The target was an 8-oxo-dGTP diphosphatase from Bacillus, with this sequence: MTIPSYKLSVAICVLNKKGEILLVKNKIRGWEFPGGYVDYGETIGEAAVREVKEETGTDIRLTRFLGFEQNIEKQTLISIFEGVHLRGELKKSNETLDVGYFSETLAQQKITRPVYKERIRRCLNPAMIPFSIYYINN

The starting binder was a nanobody of 116 residues: EVQLQASGGGLVQAGGSLRLSCAASRSLDDFLFLGWYRQAPGKQRELVASIIVNDRISYPDSVKGRFAISRDNAENTVYLQMNSLKPEDTAVYYCNTFGEGEDDFWGQGTQVTVSS

Folding the sequences together gives this model.
Amino acid sequence: MTIPSYKLSVAICVLNKKGEILLVKNKIRGWEFPGGYVDYGETIGEAAVREVKEETGTDIRLTRFLGFEQNIEKQTLISIFEGVHLRGELKKSNETLDVGYFSETLAQQKITRPVYKERIRRCLNPAMIPFSIYYINN
Amino acid sequence: EVQLQASGGGLVQAGGSLRLSCAASRSLDDFLFLGWYRQAPGKQRELVASIIVNDRISYPDSVKGRFAISRDNAENTVYLQMNSLKPEDTAVYYCNTFGEGEDDFWGQGTQVTVSS
């Protein structure tokens, strides 16, 4: 009998001074929050800052924890944070097709996956924070 | 550089109220983050209220519903209204800000003591 394990990942709702939301365009998943897996030897917060830097070229300050999402089928726990754009100019990475800051309205138009549309809605609604939700797949 | 002047602390009985003020030497619109922290002896510093861009306000559960953060741009001042105070709220309270590309600025602390 083995002890069950979940993969740990992060996703970050990054806001700039204008209140626009940072999105990255994944080849398969489309527009989404920046994020990725937590590597061995780093904290969840360190992973969040590192992933945003790697995918977008920007330095951020994390400002609060927003919630958890559990992807049951992929056995992944996703820790979601709020952050603010501290410095740096946007640069896409080799892993992403595009990167940008968008108003809430435009971000909702660009995001195509329903799970990600719900994610952004929850992250921007103070009454829903912090959240703990699950889904079977995305 | 930014100077932050925190004031308004004092001794209050449980159930009472206090309002803390933090006057900044520069426009509050220069900052990405306006926050209040507290630290009791032997404890880690704890965030108790914050405002970030688009006036997004946050409180931990321990003070939610009792504390309210606000700002007055004309006076370059951030406030913390503390109601229904408990002995557990006893701490030194600090205001904190940072802007784009800048390190944190911290005010000197103001002592809040809540007696039973």
């Amino acid at each position: 009998m083995t002890i069950p394990s979940y993969k740990l990942s992060v996703a970050i709702c990054v806001l700039n001074k204008k209140g626009e939301i940072l999105l990255v365009k994944n080849k398969i998943r489309g527009w989404e929050f920046p994020g990725g897996y937590v590597d061995y030897g780093e904290t969840i917060g360190e992973a969040a800052v590192r992933e945003v830097k790697e995918e977008t070229g920007t330095d951020i300050r994390l400002t609060r924890f927003l919630g958890f999402e559990q992807n049951i089928e992929k056995q992944t726990l996703i820790s979601i944070f709020e952050g603010v754009h501290l410095r740096g100019e946007l640069k896409k990475s080799n892993e992403t097709l595009d990167v940008g800051y968008f108003s809430e309205t435009l971000a909702q138009q660009k995001i195509t996956r329903p799970v990600y549309k719900e994610r952004i809605r929850r992250c921007l609604n103070p009454a829903m924070i912090p959240f703990s939700i699950y889904y079977i797949n995305n | 550089e930014v100077q932050l002047q925190a004031s308004g602390g004092g001794l209050v009985q449980a159930g009472g109220s206090l309002r803390l003020s933090c006057a900044a030497s520069r426009s509050l619109d220069d900052f990405l983050f306006l926050g209040w922290y507290r630290q009791a002896p032997g404890k880690q510093r704890e965030l108790v209220a914050s405002i970030i861009v688009n006036d997004r306000i946050s409180y931990p559960d321990s003070v939610k519903g009792r504390f309210a953060i606000s700002r007055d741009n004309a006076e370059n001042t951030v406030y913390l209204q503390m109601n229904s105070l408990k002995p557990e709220d006893t701490a030194v309270y600090y205001c904190n800000t940072f802007g784009e590309g800048e390190d944190d600025f911290w005010g000197q602390g103001t002592q809040v003591t809540v007696s039973s």

The site lay mainly on the target's strands, around Leu15, Arg61, Thr63, Arg64, Glu82, Val84 and Leu86, and extended to Lys17 in a loop and Cys123 and Leu124 in a helix. All three CDRs of the nanobody reached it. Residues are numbered sequentially along each chain, not by an antibody scheme.

Every structure and binding effect described here was predicted by a model, and none was measured experimentally. Each trial made replacements in the incumbent, the best design so far, and was compared with it.

## Trial 1: positions 29, 53 and 58

Asp29Phe, Val53Thr and Ser58Glu together gave a large predicted loss, and the variant could not be placed reliably on the target. Asp29 in CDR1 had made a backbone hydrogen bond to the target's Lys17. In CDR2, Val53 had rested against the target's Leu15 and Lys17, and Ser58 against its Arg64. Glutamate might seem a natural partner for that arginine, but its own effect could not be separated.

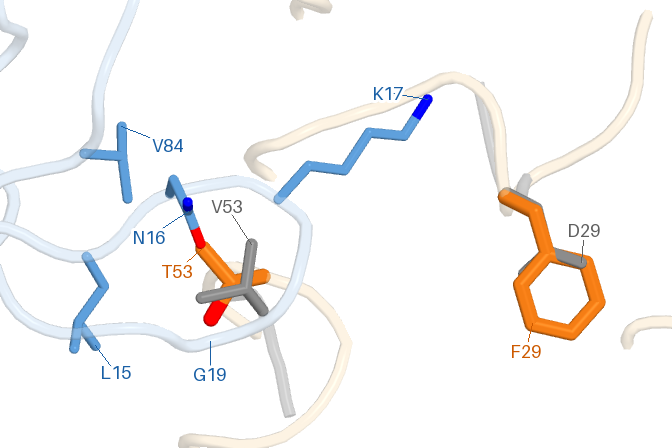
Val53Thr and Asp29Phe, laid onto the earlier pose near the target's Leu15 and Lys17, with old side chains gray, new ones orange and target residues blue. In every panel, a dashed line is a polar contact in that particular model; the text counts only contacts that most of the models share.

## Trial 2: positions 56, 99 and 101

Arg56Tyr, Gly99Met and Gly101Leu brought a large predicted loss. Arg56 in CDR2 had formed a salt bridge with the target's Glu82, hydrogen-bonded to the backbone of Cys123 and lain against Leu15 and Leu124. Tyrosine could not supply that charge. In CDR3, Gly99 had only grazed the target's Leu86, while Gly101 had paired with it backbone to backbone. No dependable binding mode emerged.

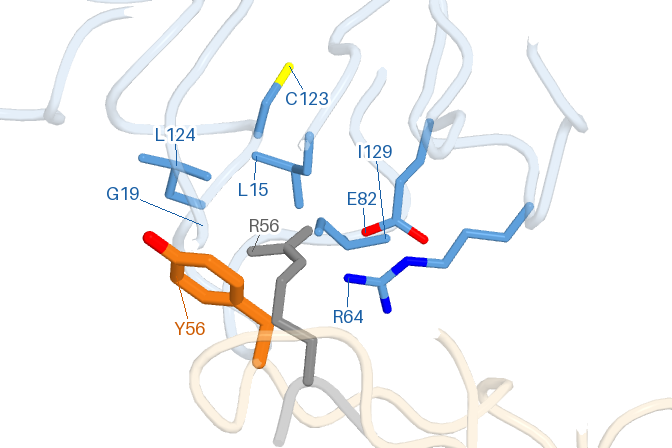
Arg56Tyr among the target's Leu15, Glu82, Cys123 and Leu124.

## Trial 3: position 53

Val53Phe alone caused a large predicted loss. The compact valine had fitted against the target's Leu15 and Lys17, whereas the phenylalanine variant found no convincing placement. Both side chains are hydrophobic, so the likely problem was shape or size, with too little room for a ring.

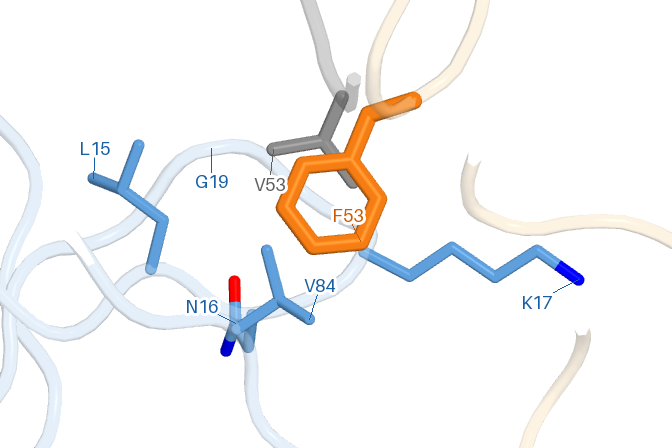
Val53Phe beside the target's Leu15, Lys17 and Gly19.

## Trial 4: positions 29, 53 and 54

A large predicted loss followed Asp29Asn, Val53Thr and Asn54Ser. Asn29 kept the backbone bond to the target's Lys17, but Thr53 touched Gly19 instead of Leu15 and Lys17, and Ser54 gave up a marginal contact. The binder's Leu32 and Ile52 also lost the target's Leu86 and Thr63, respectively. Threonine trades one of valine's methyls for a hydroxyl, which may have suited this nonpolar spot poorly.

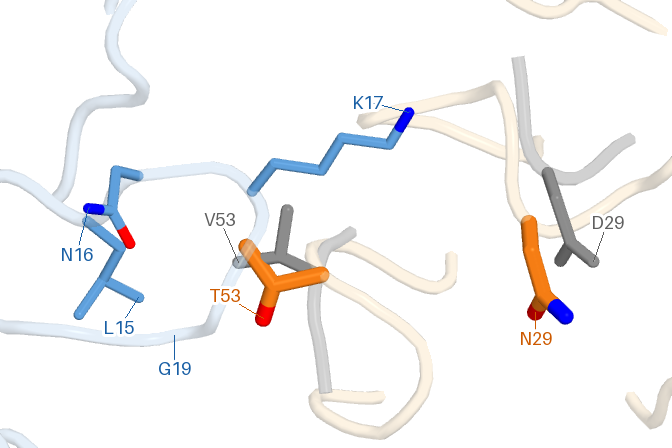
Val53Thr and Asp29Asn near the target's Leu15, Lys17 and Gly19.

## Trial 5: positions 58, 98 and 104

Ser58Leu, Phe98Asn and Asp104Ala produced a large predicted loss, leaving the arrangement of the complex uncertain. In CDR3, Phe98 had covered the target's Arg61, Val84 and Leu86, and Asp104 had formed a salt bridge with Arg61. Ring and charge disappeared together while a bulkier residue arrived beside the target's Arg64, and any of these changes could have contributed.

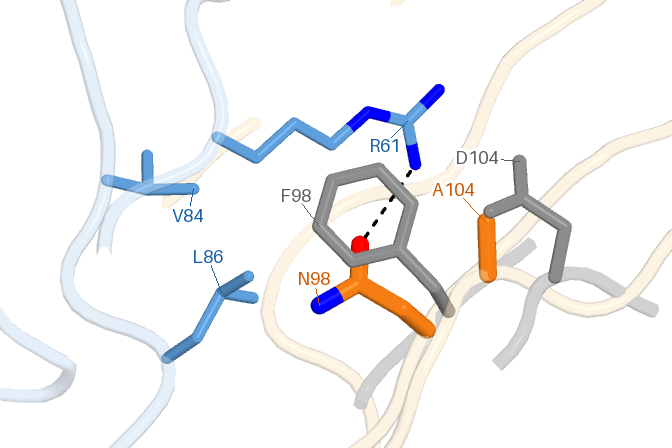
Phe98Asn and Asp104Ala by the target's Arg61, Val84 and Leu86.

## Trial 6: positions 54, 56 and 58

The combination of Asn54Tyr, Arg56His and Ser58Asn led to a large predicted loss, with no trustworthy pose. Histidine is shorter than arginine and mostly neutral, so it probably could not maintain the salt bridge to the target's Glu82. The other replacements enlarged CDR2 next to the target's Lys18, Gly19 and Arg64, and may also have mattered.

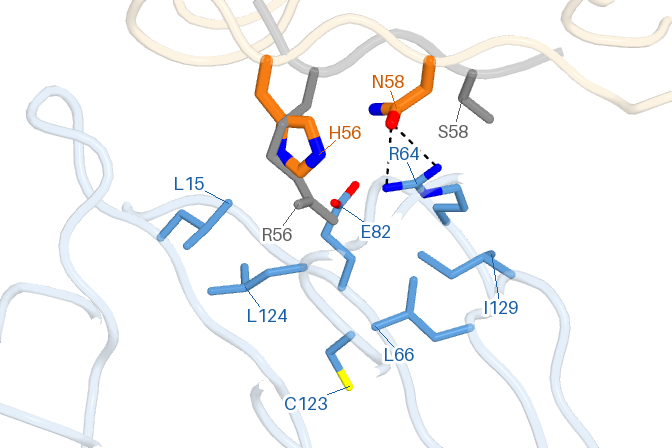
Arg56His and Ser58Asn near the target's Arg64, Glu82 and Cys123.

## Trial 7: positions 52, 57 and 102

Ile52Leu, Ile57Thr and Glu102Asp resulted in a predicted loss. In CDR2, Leu52 kept isoleucine's contacts with the target's Thr63 and Glu82 but missed Val84, while Thr57 remained peripheral. In CDR3, Asp102 gained a salt bridge to the target's Arg61 and contact with Leu86. However, the binder's Leu32 and Phe98 both left Leu86, and its Arg56 lost the bond to Cys123. These losses apparently outweighed the additions, and the starting design remained the incumbent.

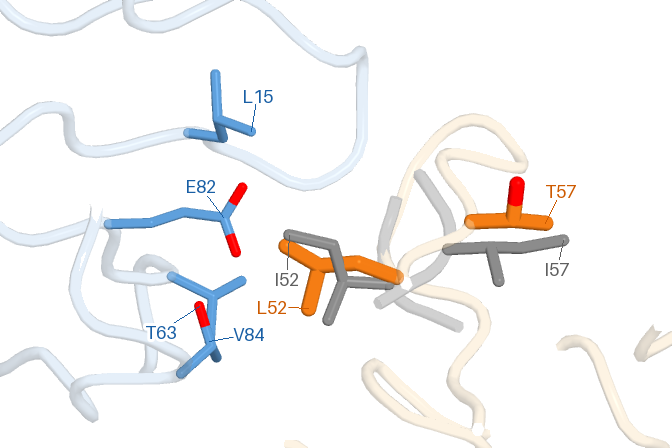
Ile52Leu and Ile57Thr, with the target's Thr63, Glu82 and Val84.

## Trial 8: position 98

Phe98Gln gave a predicted gain and was carried forward in a new incumbent. Where the ring had lain over the target's Arg61, Val84 and Leu86, glutamine hydrogen-bonded to Arg61 and still touched Leu86. The binder's Phe33 now packed against Arg61, and its Tyr37 and Asn96 hydrogen-bonded to it, while Asp104 lost its salt bridge.

Arginine offers several hydrogen-bond donors, and the slimmer, polar glutamine may have let binder groups gather around them. Asparagine, tried earlier with other replacements, is shorter and might not have reached as far.

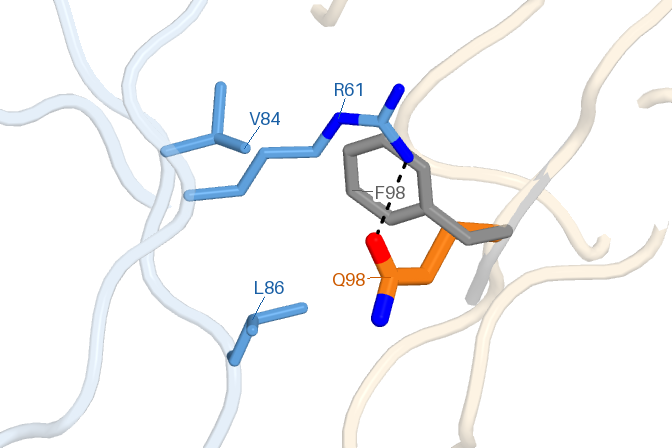
Phe98Gln against the target's Arg61, Val84 and Leu86.

## Trial 9: positions 32, 54 and 104

With Leu32Trp, Asn54Ile and Asp104Lys came a large predicted loss and no settled pose. Leu32 in CDR1 had sat on the target's Val84 and Leu86, where tryptophan may have been too bulky. Asn54 and Asp104 had made only glancing contacts, although lysine at 104 could have repelled the target's Arg61.

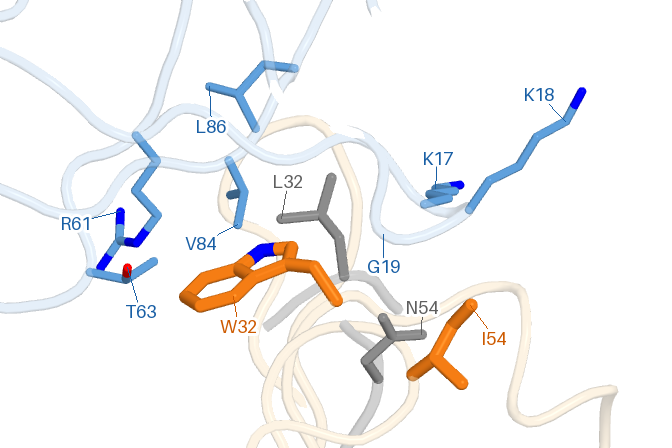
Leu32Trp and Asn54Ile near the target's Lys17, Gly19, Val84 and Leu86.

## Trial 10: position 58

Ser58Gln registered a predicted loss. Glutamine lay against the target's Arg64 as serine had, without adding a hydrogen bond, and the binder's Phe33 lost contact with the target's Thr63. The longer side chain may have nudged the nanobody out of its best fit.

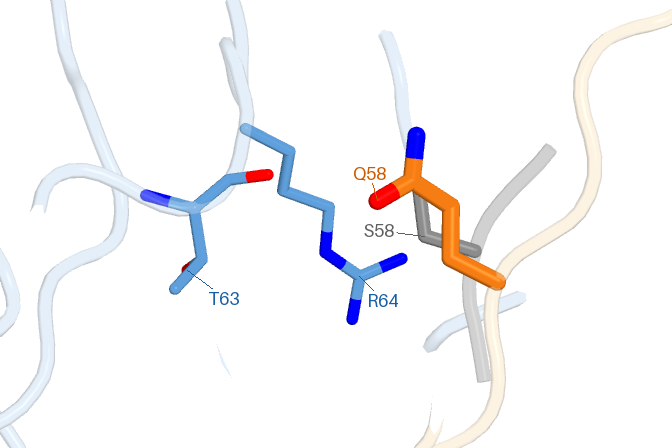
Ser58Gln next to the target's Thr63 and Arg64.

## Trial 11: positions 53, 56 and 58

Val53Trp, Arg56Trp and Ser58Glu amounted to a large predicted loss, and the model could not dock the variant convincingly. One tryptophan occupied a position where phenylalanine alone had already fared badly. The other removed the positive charge paired with the target's Glu82. Crowding and loss of the salt bridge were both plausible causes.

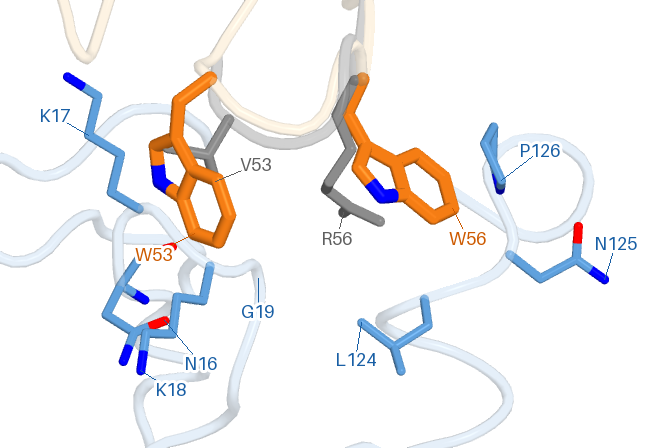
Val53Trp and Arg56Trp, laid onto the earlier pose near the target's Lys17, Gly19 and Leu124.

## Trial 12: positions 33, 56 and 104

For Phe33Tyr, Arg56Thr and Asp104His, the outcome was a large predicted loss without a reliable complex. Phe33 in CDR1 had rested on the target's Arg61 and Thr63, where an added hydroxyl might not have fitted. Threonine at 56 lacked both the reach and the charge to pair with the target's Glu82. Asp104 had been only loosely engaged.

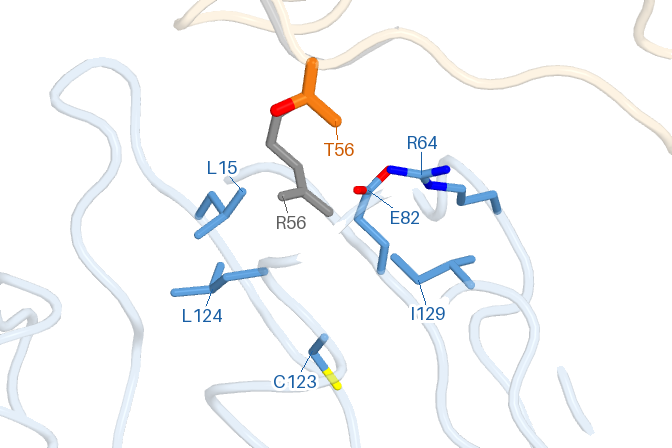
Arg56Thr, laid onto the earlier pose near the target's Leu15, Glu82 and Cys123.

## Trial 13: position 101

Gly101Ile by itself incurred a large predicted loss. Glycine's backbone had hydrogen-bonded to that of the target's Leu86, and with isoleucine no clear pose remained. Glycine permits close approach and backbone angles that other residues resist, so a branched side chain probably hindered this pairing, as leucine may have done earlier.

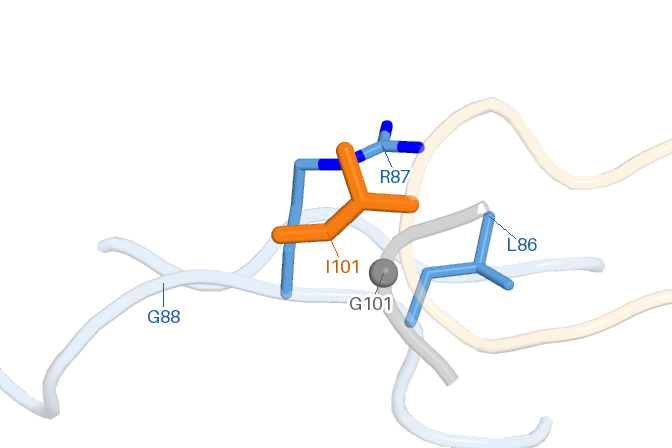
Gly101Ile, laid onto the earlier pose beside the target's Leu86, Arg87 and Gly88.

## Trial 14: position 52

Ile52Leu, this time alone, yielded a large predicted loss. Leucine touched the target's Thr63, Glu82 and Val84 just as isoleucine had, and the binder's Asp104 even regained its salt bridge to Arg61. The contacts did not explain the result. One possibility was that isoleucine's branch close to the backbone better supported the shape of CDR2.

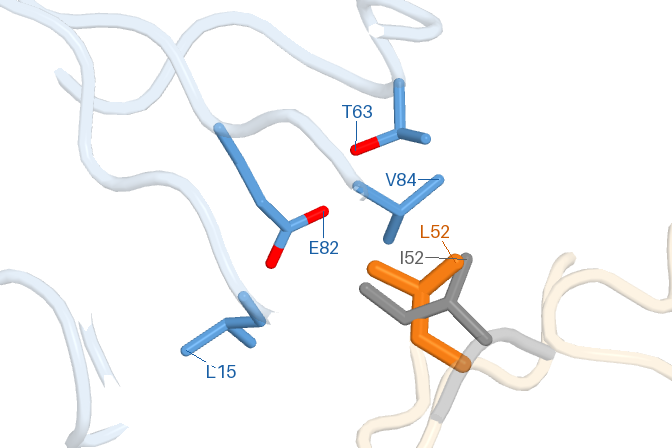
Ile52Leu against the target's Thr63, Glu82 and Val84.

## Trial 15: positions 33, 58 and 96

Phe33Met, Ser58Ala and Asn96Asp ended in a large predicted loss. Asp96 in CDR3 turned a hydrogen bond with the target's Arg61 into a salt bridge, Asp104 also paired with that arginine, and Ala58 stayed against Arg64. Yet Met33 missed the target's Thr63, while the binder's Leu32 lost Leu86 and its Ile52 lost Val84. The extra charge pairing seemingly did not make up for the thinner packing.

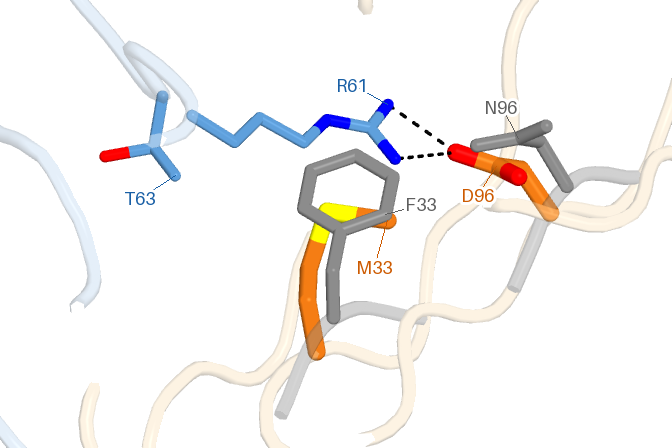
Phe33Met and Asn96Asp by the target's Arg61 and Thr63.

## Trial 16: positions 32, 57 and 102

Leu32Met, Ile57Val and Glu102Ser delivered a predicted gain, and all three joined Gln98 in the new incumbent. Met32 kept contact with the target's Val84 and exchanged Leu86 for Asn16 and Lys17, perhaps because its unbranched chain could bend toward them.

Val57 made a backbone hydrogen bond to the target's Arg64, which isoleucine had only brushed. Ser102 preserved a backbone bond to the target's Arg87, and the binder's Glu100 settled against His85. No single replacement could be credited.

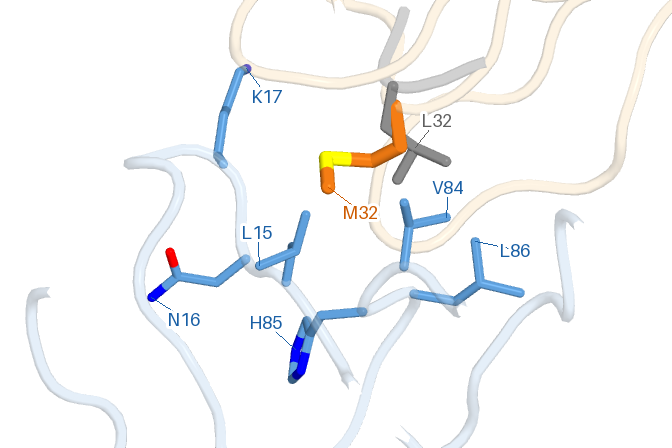
Leu32Met among the target's Asn16, Lys17, Val84 and Leu86.

## Trial 17: position 33

Phe33Gln caused a large predicted loss, with no credible placement, and was discarded. The ring had spanned the target's Arg61 and Thr63, offering a flat face that a flexible amide could not. Together with the tyrosine and methionine variants, this suggested a need for a snug, nonpolar ring.

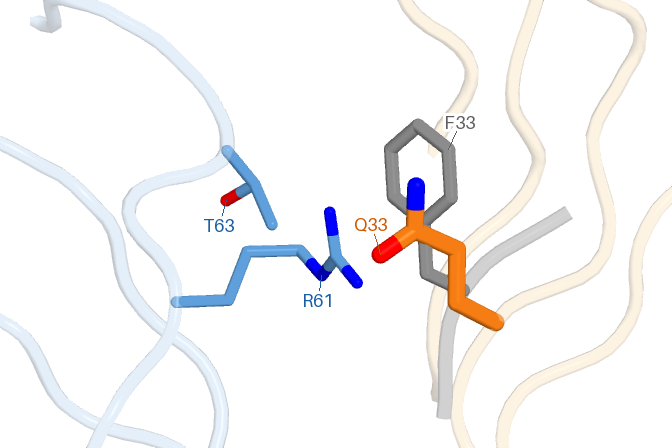
Phe33Gln beside the target's Arg61 and Thr63.

## The resulting design

The best design overall came from trial 16 and carried Leu32Met, Ile57Val, Phe98Gln and Glu102Ser. It showed a large predicted gain over the start, with a confidently modelled interface.

Its sequence was: EVQLQASGGGLVQAGGSLRLSCAASRSLDDFMFLGWYRQAPGKQRELVASIIVNDRVSYPDSVKGRFAISRDNAENTVYLQMNSLKPEDTAVYYCNTQGEGSDDFWGQGTQVTVSS

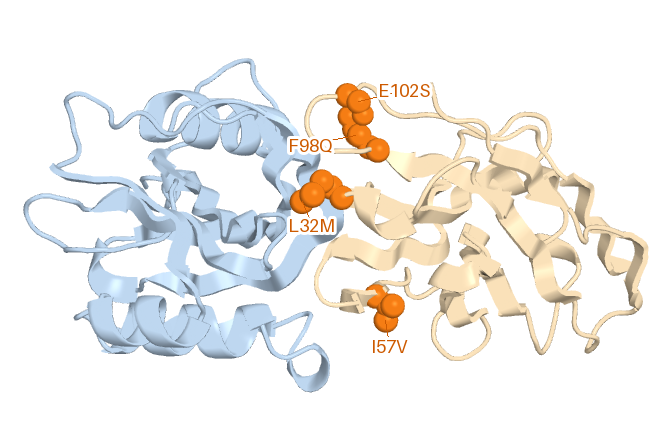
The whole final complex, with the target pale blue, the binder pale orange and side chains that differ from the start as orange spheres.

## What the predictions favored

Around the target's Arg61, the predictions favored neutral hydrogen-bonding partners, namely the binder's Gln98, Asn96 and framework Tyr37, together with the ring of Phe33. Variants that added salt bridges to this arginine all scored below their incumbents.

Across the target's Leu15, Lys17, Thr63 and Val84, they favored closely fitted hydrophobic side chains: isoleucine at binder position 52, valine at 53 and, within a combined change, methionine at 32. Arg56 supplied a long, positive side chain for the target's Glu82 and the Cys123 backbone. Every variant lacking it suffered a large predicted loss, although each carried other replacements too.

Backbone hydrogen bonds from the binder's Asp29, Val57, Gly101 and Ser102 completed the modelled interface, which appeared to need glycine at 101 and suited a small serine at 58. The clearest things to avoid were a ring at 53, a branched side chain at 101, glutamine at 33 or 58, and even the modest switch to leucine at 52.